Scientist: The target is a TetR/AcrR family transcriptional regulator from Streptomyces.

Target sequence: MLGVAGGARAGIGKGTVFRHFPTKEDLFAAIISEEIDGLVTVGRQQADQADADAALLQFMSAGVELYANNRALAEALRMVSDVRHPEIQAGQEQLIATAESLARRAQRDGSLRADLNGQDVMLLICGVYYTAAPLLAADPSAWRRYLRLTFDGMCATGTGPLPPALVHNSLLPTIR

Starting binder: SNLRKQITRVARKGLDEELEELREELEAMGDEELAEEIFEEAKAEAEEAAEELIEAVFEMAGV

A model of the two together, with the target as the first chain:
């Protein structure tokens, strides 16, 4: 690890920092991973909510709020790199699993349409945020209108089947 | 802001972990006075580098 025997002490401290965070994007990824872990925790706490539809809606609300509160970080990450960082990927898988559990419960015990999965829920959270994003400077709560519209549509009955779901490898937007 | 505090906290935690490993390796050298001298120089340099990294991330995040 250390070449201190060579008499060159300069750079040891700088190398120590870069060993943990080789790039500023790695520090960003650590911060995003913490936010994802927080949302996973929120979703797991909804298991105690007796109303299955409310549990799912509360999780979706927390997810949209995460995007709204971390707008600058999400935009910076979108501009500088692919969000396939392993730590972020693992967190996204946990979010999809959490969303899947809440959706299945709302399908059994609530009014959620049967042809949605956890990936659909996560993509719709992202969609609600980006739909409302141009409005947030004027009204930070503007996304709540579009979340309600989206959630009502997810619970709509009497509609025909959806086109088949696709597998998606990232829940964060990227610039290509 | 909360994001500035989060960036600083995460960076500091990583720095502290690496500095603890550095201290342990220096102490294994058997010369306590030299190990402490090298550690304190490395620590000051690492803290300065961490401040530069944090500021770069503030700028990138727009905070």
């Amino acid at each position: 690890m250390l070449g201190v025997a060579g008499g060159a002490r300069a750079g040891i401290g700088k190398g120590t920092v870069f060993r943990h965070f080789p790039t500023k994007e790695d520090l960003f990824a650590a911060i995003i991973s913490e936010e994802i872990d927080g949302l996973v925790t929120v979703g797991r706490q909804q298991a105690d909510q007796a109303d299955a539809d409310a549990a799912l809606l509360q999780f979706m609300s927390a997810g949209v709020e995460l995007y709204a509160n971390n707008r600058a970080l999400a935009e910076a990450l979108r501009m500088v790199s692919d969000v396939r960082h392993p730590e972020i990927q693992a967190g996204q898988e946990q979010l999809i699993a959490t969303a899947e559990s809440l959706a299945r419960r709302a399908q059994r015990d609530g009014s959620l349409r049967a042809d949605l999965n956890g990936q659909d829920v996560m993509l719709l959270i992202c969609g609600v945020y980006y739909t409302a994003a141009p409005l947030l400077a004027a009204d930070p709560s503007a996304w709540r209108r579009y979340l309600r519209l989206t959630f009502d549509g997810m619970c709509a009955t009497g509609t025909g089947p959806l086109p088949p779901a696709l597998v998606h490898n990232s829940l964060l937007p990227t610039i290509r | 802001s909360n994001l500035r505090k989060q960036i600083t906290r995460v960076a500091r935690k990583g720095l502290d972990e690496e500095l603890e490993e550095l201290r342990e390796e220096l102490e294994a050298m058997g010369d306590e006075e030299l190990a402490e001298e090298i550690f304190e120089e490395a620590k000051a340099e690492a803290e300065e580098a961490a401040e530069e990294l944090i500021e770069a991330v503030f700028e990138m995040a727009g905070v």

Colleague: All structures and binding effects here come from computation, not measurement.

Scientist: The binder's Glu45 lies against target Gly11, Gly13 and Lys14, hydrogen-bonding to the glycines' backbone. Would dropping E45F from the panel mean missing a better binder?

Colleague: No, drop it; predicted binding declines. No reliable pose emerges, perhaps because phenylalanine's side chain cannot make those hydrogen bonds.

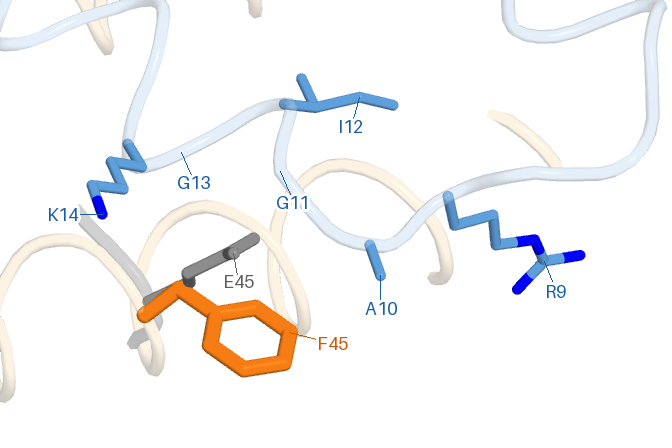
E45F overlaid on the baseline pose near target Gly11, Gly13 and Lys14, with the old side chain gray, the new orange and the target blue. The close-ups each come from a single predicted structure, whose polar contacts are dashed; the description keeps to bonds found in a majority of the models.

Scientist: Ala61, ending the binder's second helix, only grazes target Phe28 and Ala72. Is binding lost with A61V?

Colleague: No, a large gain is predicted. Val61 packs against target Phe28 and Ala76, and binder Ala56 now meets target Lys24. The extra methyl groups probably fill a hydrophobic gap. This becomes the baseline.

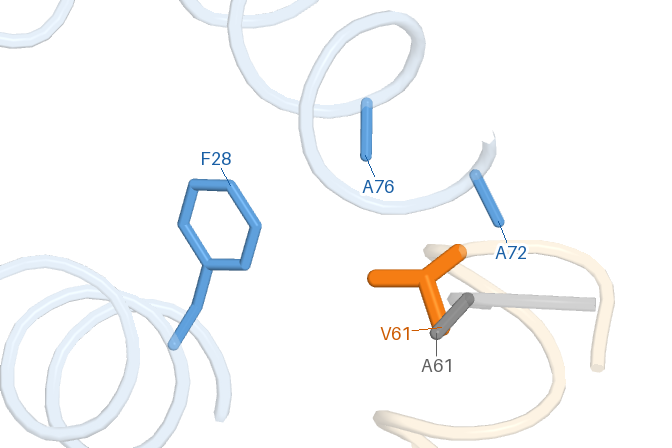
A61V beside target Phe28, Ala72 and Ala76.

Scientist: Binder Val57 rests on target Lys24 and Leu27. Should the V57R variant bind worse than the baseline?

Colleague: Yes, far worse in the prediction, with no dependable pose. Arginine likely brings too much length to a nonpolar contact, and a positive charge beside the lysine.

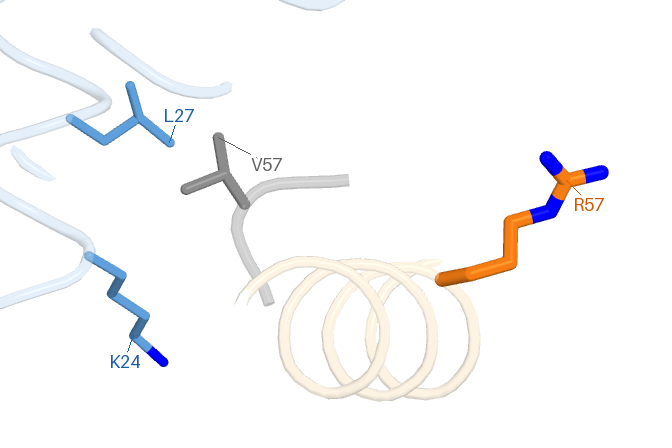
V57R overlaid on the baseline pose at target Lys24 and Leu27.

Scientist: With Val61 present, binder Glu45 keeps its contacts and also bonds to target Ile12's backbone. Does E45F enhance affinity here?

Colleague: No, predicted affinity is greatly diminished, again without a credible pose. Improved packing elsewhere apparently cannot compensate for putting a ring against this stretch of backbone.

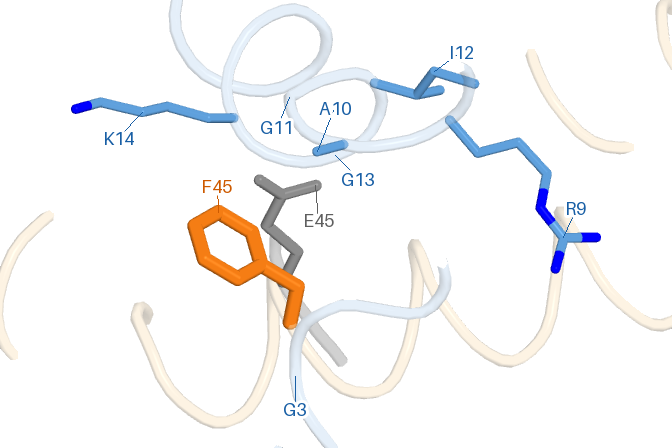
E45F overlaid on the Val61 baseline near target Gly11 through Lys14.

Scientist: Leu15, in the binder's first helix, just brushes target Val17. Is L15E a gain or a loss?

Colleague: A large predicted loss, leaving the pose uncertain. So light a contact hardly explains that, though a charge may be costly in nonpolar surroundings.

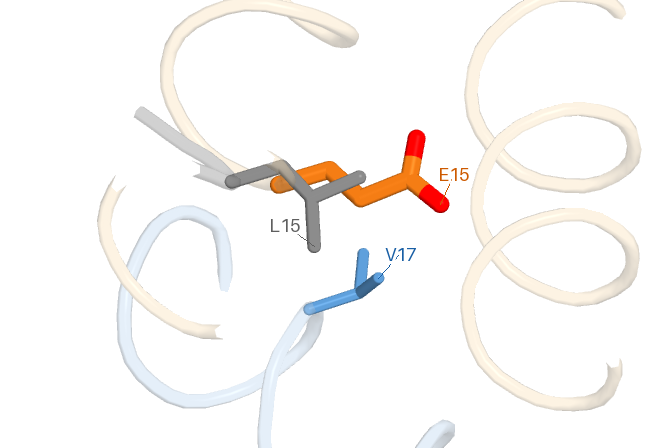
L15E near target Val17.

Scientist: Binder Val10 sits against target Leu27 and Ile31. True or false: V10Y binds less tightly than the baseline.

Colleague: True, much less tightly, as modelled. Tyr10 keeps target Ile31 but trades Leu27 for Ala30 and Glu34. The ring seems too big for valine's hydrophobic seat.

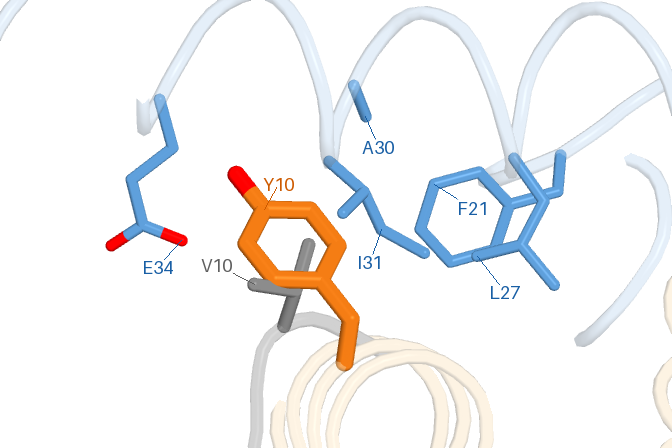
V10Y among target Phe21, Leu27, Ala30, Ile31 and Glu34.

Scientist: Binder Glu18 touches target Thr16, salt-bridges to Arg19 and hydrogen-bonds to His20. If I discard E18D, do I miss a better binder?

Colleague: Yes, keep it as the new baseline; it is predicted to bind better. Asp18 bonds to the backbone of target Arg19 and His20, and its shorter reach may let the helix settle closer. Binder Val10, Leu15 and Leu22 gain packing on target Phe21, Phe18 and Val17, respectively. That apparently outweighs losing the salt bridges from binder Glu37 and Glu41 to target Arg9, and binder Glu45's bond to target Gly11.

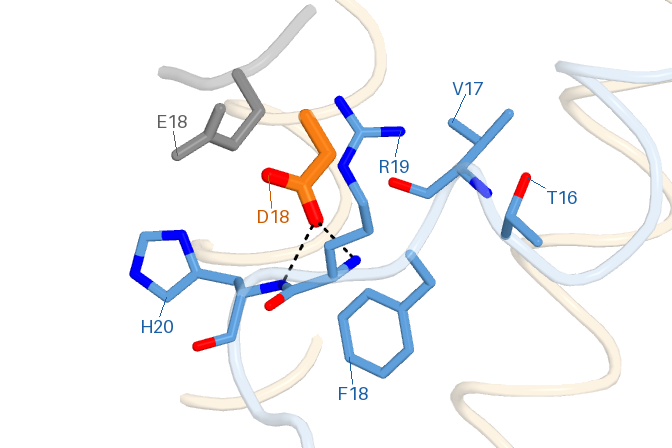
E18D beside target Thr16 through His20.

Scientist: Binder Leu53 nestles among target Phe18, Phe21, Thr23, Lys24 and Leu27. Is binding lost with L53V?

Colleague: Yes, predicted binding falls sharply, and no convincing pose remains. Valine is hydrophobic too, but probably too short to fill this pocket.

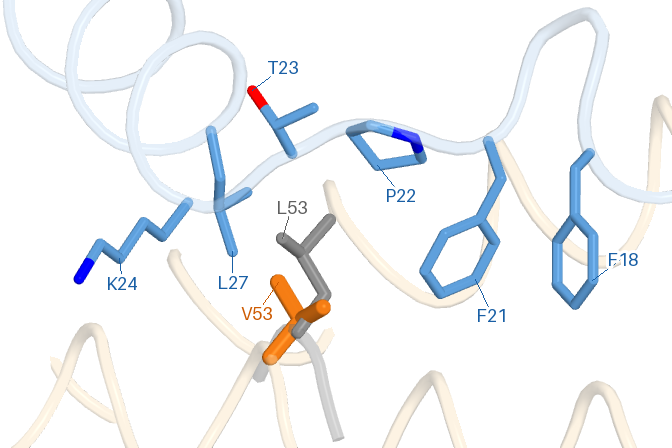
L53V among target Phe18, Phe21, Thr23, Lys24 and Leu27.

Scientist: In the binder's loop, Leu34 skims target Gly6, while Ala35 has no lasting contact. Should L34F with A35S bind worse than the baseline?

Colleague: No, the pair should bind better, and both replacements are carried forward. Phe34 packs on target Val4, while Ser35 makes no stable contact. Binder Glu21 and Glu52 gain salt bridges to target Arg19 and Lys14, respectively. The ring's packing may help, but the replacements arrive together, so neither can take the credit.

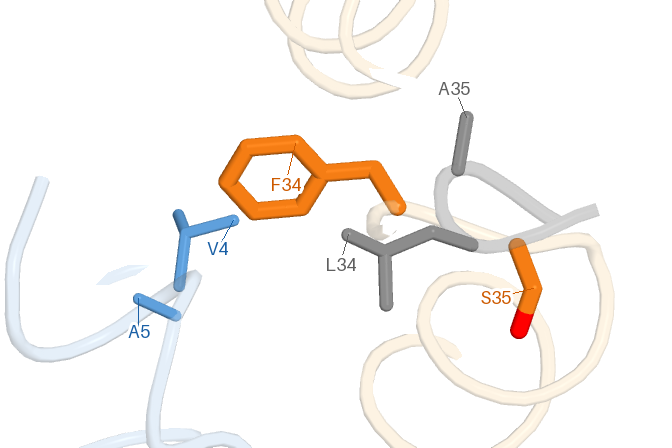
L34F and A35S near target Val4 and Ala5, with the old binder overlaid on the new pose.

Scientist: Binder Ala50 lies against target Phe18. Does A50L show enhanced affinity?

Colleague: No, computed affinity is much diminished. Leu50 meets target Val17 instead. Binder Val10 and Leu15 lose target Phe21 and Phe18, and binder Gln6 loses its bond to target Glu34. Alanine's small size probably leaves room for Phe18 to fit.

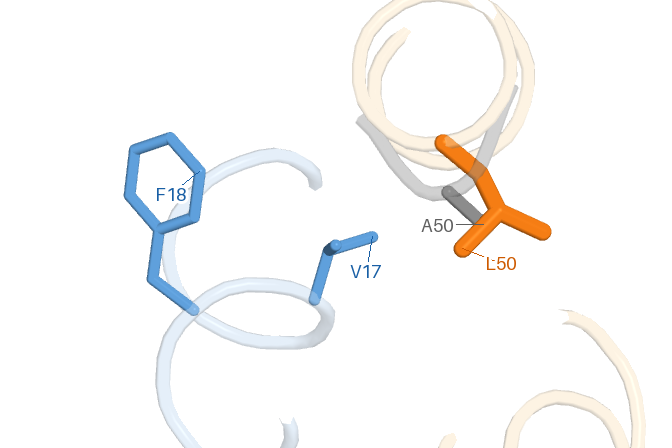
A50L beside target Val17 and Phe18.

Scientist: Binder Phe34 covers target Val4. Would you call F34E a gain or a loss?

Colleague: A loss, by the prediction. The glutamate finds no regular partner. Binder Asp18 gains a salt bridge to target Arg19, but the same contacts of binder Gln6, Val10 and Leu15 vanish. This suggests a nonpolar side chain here helps hold the binder in position.

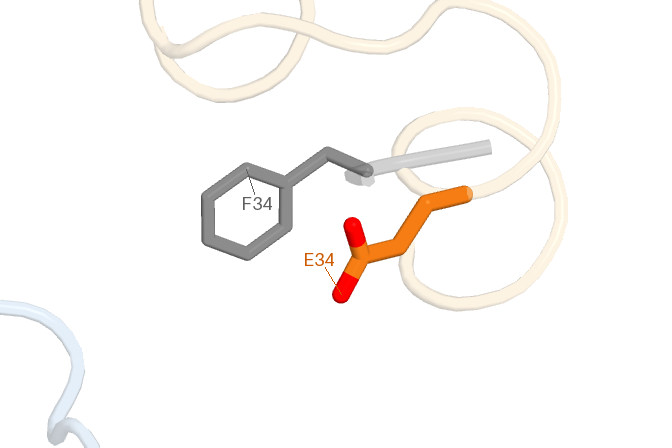
F34E, with the old binder overlaid on the new pose and no target residue close enough to draw.

Scientist: Binder Glu25 forms a salt bridge with target Arg19. True or false: E25A binds less tightly.

Colleague: True; predicted binding weakens. Ala25 has no persistent contact, so the charge pair seems to contribute, even with binder Glu21 also serving that arginine.

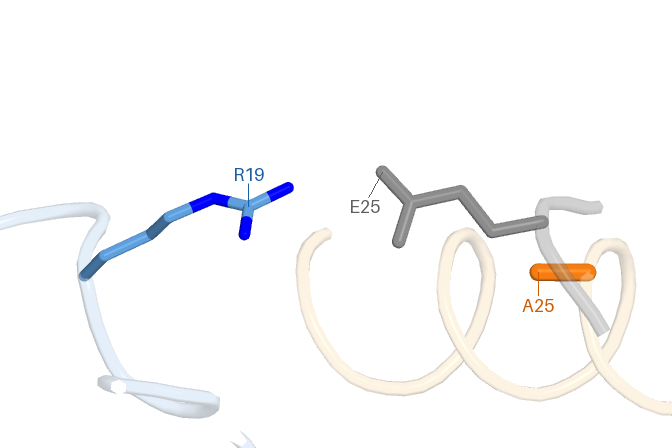
E25A near target Arg19.

Scientist: Binder Gln6 leans on target Ile31 and hydrogen-bonds to target Glu34 and Glu35. Would dropping Q6Y cost me a better binder?

Colleague: No, drop it; predicted binding declines steeply, with no trustworthy pose. Tyrosine has a hydroxyl, but its rigid ring probably cannot reproduce the amide's bonding geometry.

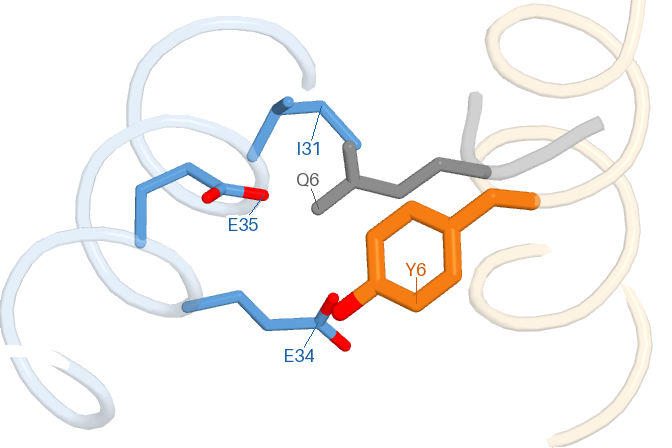
Q6Y overlaid on the baseline pose at target Ile31, Glu34 and Glu35.

Scientist: Binder Glu41 no longer has a consistent target partner. Is binding lost with E41L?

Colleague: Yes, modelled binding declines. Leu41 finds no partner either, while binder Ile38 and Met60 gain packing on target Ile12 and Val80, respectively. The contacts leave this loss unexplained.

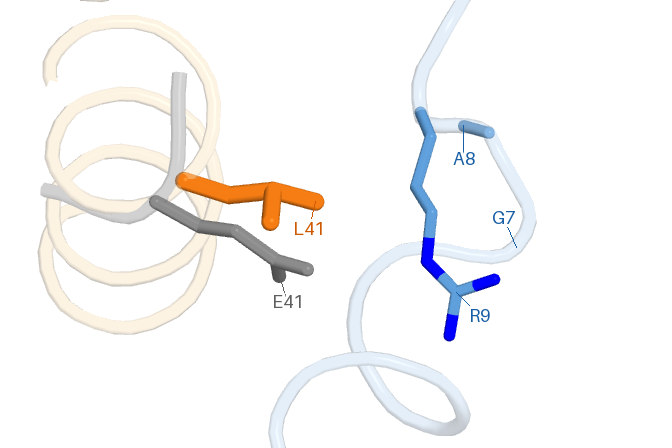
E41L near target Gly7, Ala8 and Arg9.

Scientist: Binder Met60 packs against target Lys24 and Phe28. Should M60E bind worse than the baseline?

Colleague: Yes, it is expected to be far worse. Glu60 salt-bridges to target Lys24 and still touches Phe28, but binder Leu53 loses target Thr23 and binder Val61 loses target Ala76. The charge pair apparently cannot replace methionine's hydrophobic fit.

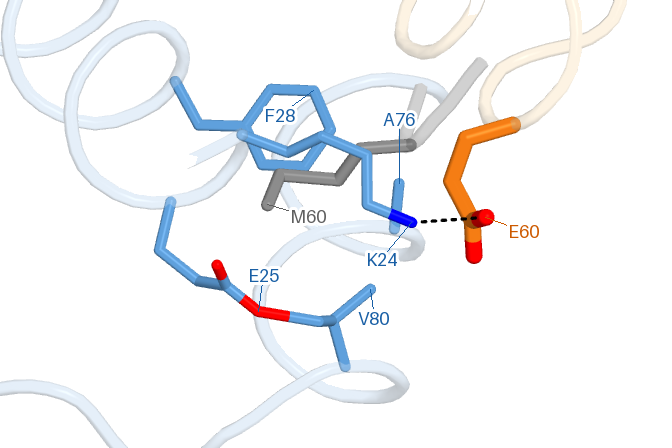
M60E beside target Lys24, Phe28 and Ala76.

Scientist: Returning to binder Gln6, against target Ile31, Glu34 and Glu35, does Q6F enhance affinity?

Colleague: No, predicted affinity drops greatly, and the pose is unresolved. With tyrosine faring similarly, the site seems to favor a slim hydrogen-bond donor over an aromatic ring.

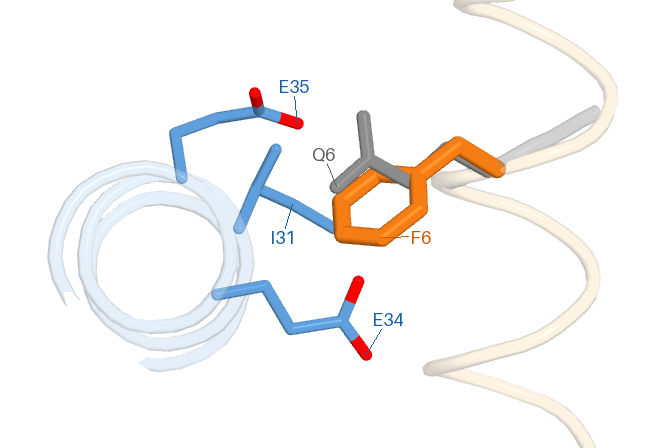
Q6F overlaid on the baseline pose at target Ile31, Glu34 and Glu35.

Scientist: Binder Leu22 contacts target Val17, and binder Ala50 contacts target Phe18. Is L22Y with A50L a gain or a loss?

Colleague: A predicted loss. The binder shifts, putting Tyr22 on target Ile12 and Leu50 on target Val17. Binder Lys13 gains a salt bridge to target Glu34, but the contacts of binder Gln6, Val10 and Leu15 that A50L disrupts disappear again. The decline is milder than with A50L alone, so Tyr22 may partly compensate.

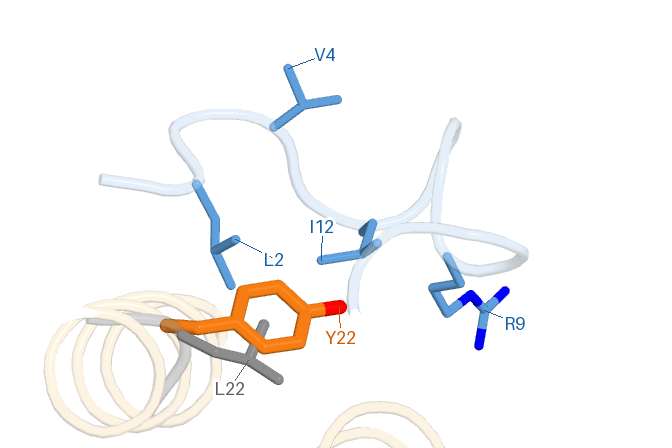
L22Y near target Leu2, Val4, Arg9 and Ile12, with the old binder overlaid on the new pose.

Scientist: Binder Leu53 fills the pocket lined by target Phe18, Phe21, Thr23, Lys24 and Leu27. True or false: L53K binds less tightly.

Colleague: True, and the computed loss is large. Lys53 retains only target Phe21, and the pose moves. Binder Leu3 loses target Leu73, and binder Gln6 loses target Ile31 and Glu34. Given valine's result, this pocket probably needs both reach and nonpolar character.

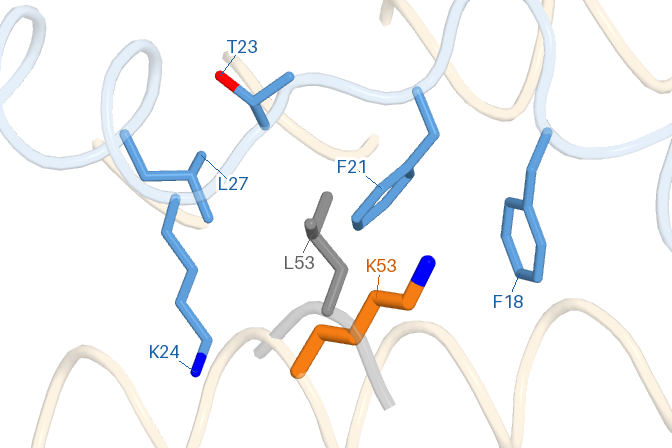
L53K among target Phe18, Phe21, Thr23, Lys24 and Leu27.

Scientist: Which design is best overall?

Colleague: The one carrying A61V, E18D, L34F and A35S. It is predicted to bind far better than the start, with a confidently modelled interface.

Final binder: SNLRKQITRVARKGLDEDLEELREELEAMGDEEFSEEIFEEAKAEAEEAAEELIEAVFEMVGV

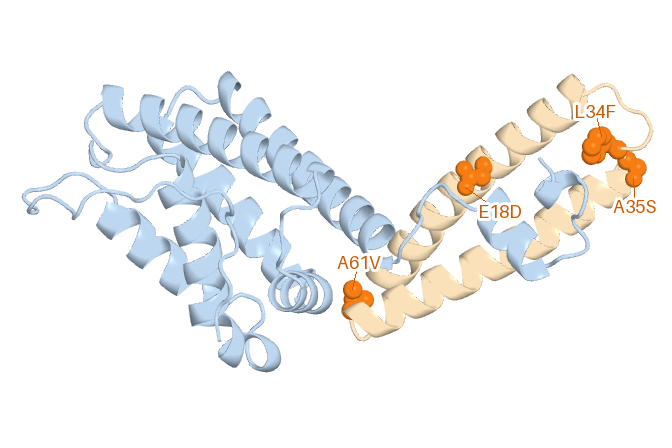
The final complex, with the target pale blue, the binder pale orange and the changed side chains as orange spheres.

Scientist: So what does this target want from a binder?

Colleague: The predictions favor closely fitted hydrophobic side chains over target Phe18, Phe21, Leu27, Phe28 and Ile31. On the binder, that means leucine at 53, compact valines at 10, 57 and 61, leucine at 15, methionine at 60 and a small alanine at 50. Binder Phe34 adds a nonpolar contact with target Val4.

Around that core, they favor binder Gln6 bonding to target Glu34 and Glu35, a short Asp18 meeting the backbone of target Arg19 and His20, and Glu25 pairing with that arginine. Binder Glu41 and Glu45 also fare better than the nonpolar replacements tried, although neither features in the final interface.

They disfavor aromatic rings at binder positions 6, 10 and 45, extra bulk at 50, a shorter side chain at 53, and charges at 15, 34, 53, 57 or 60, even where a new salt bridge forms.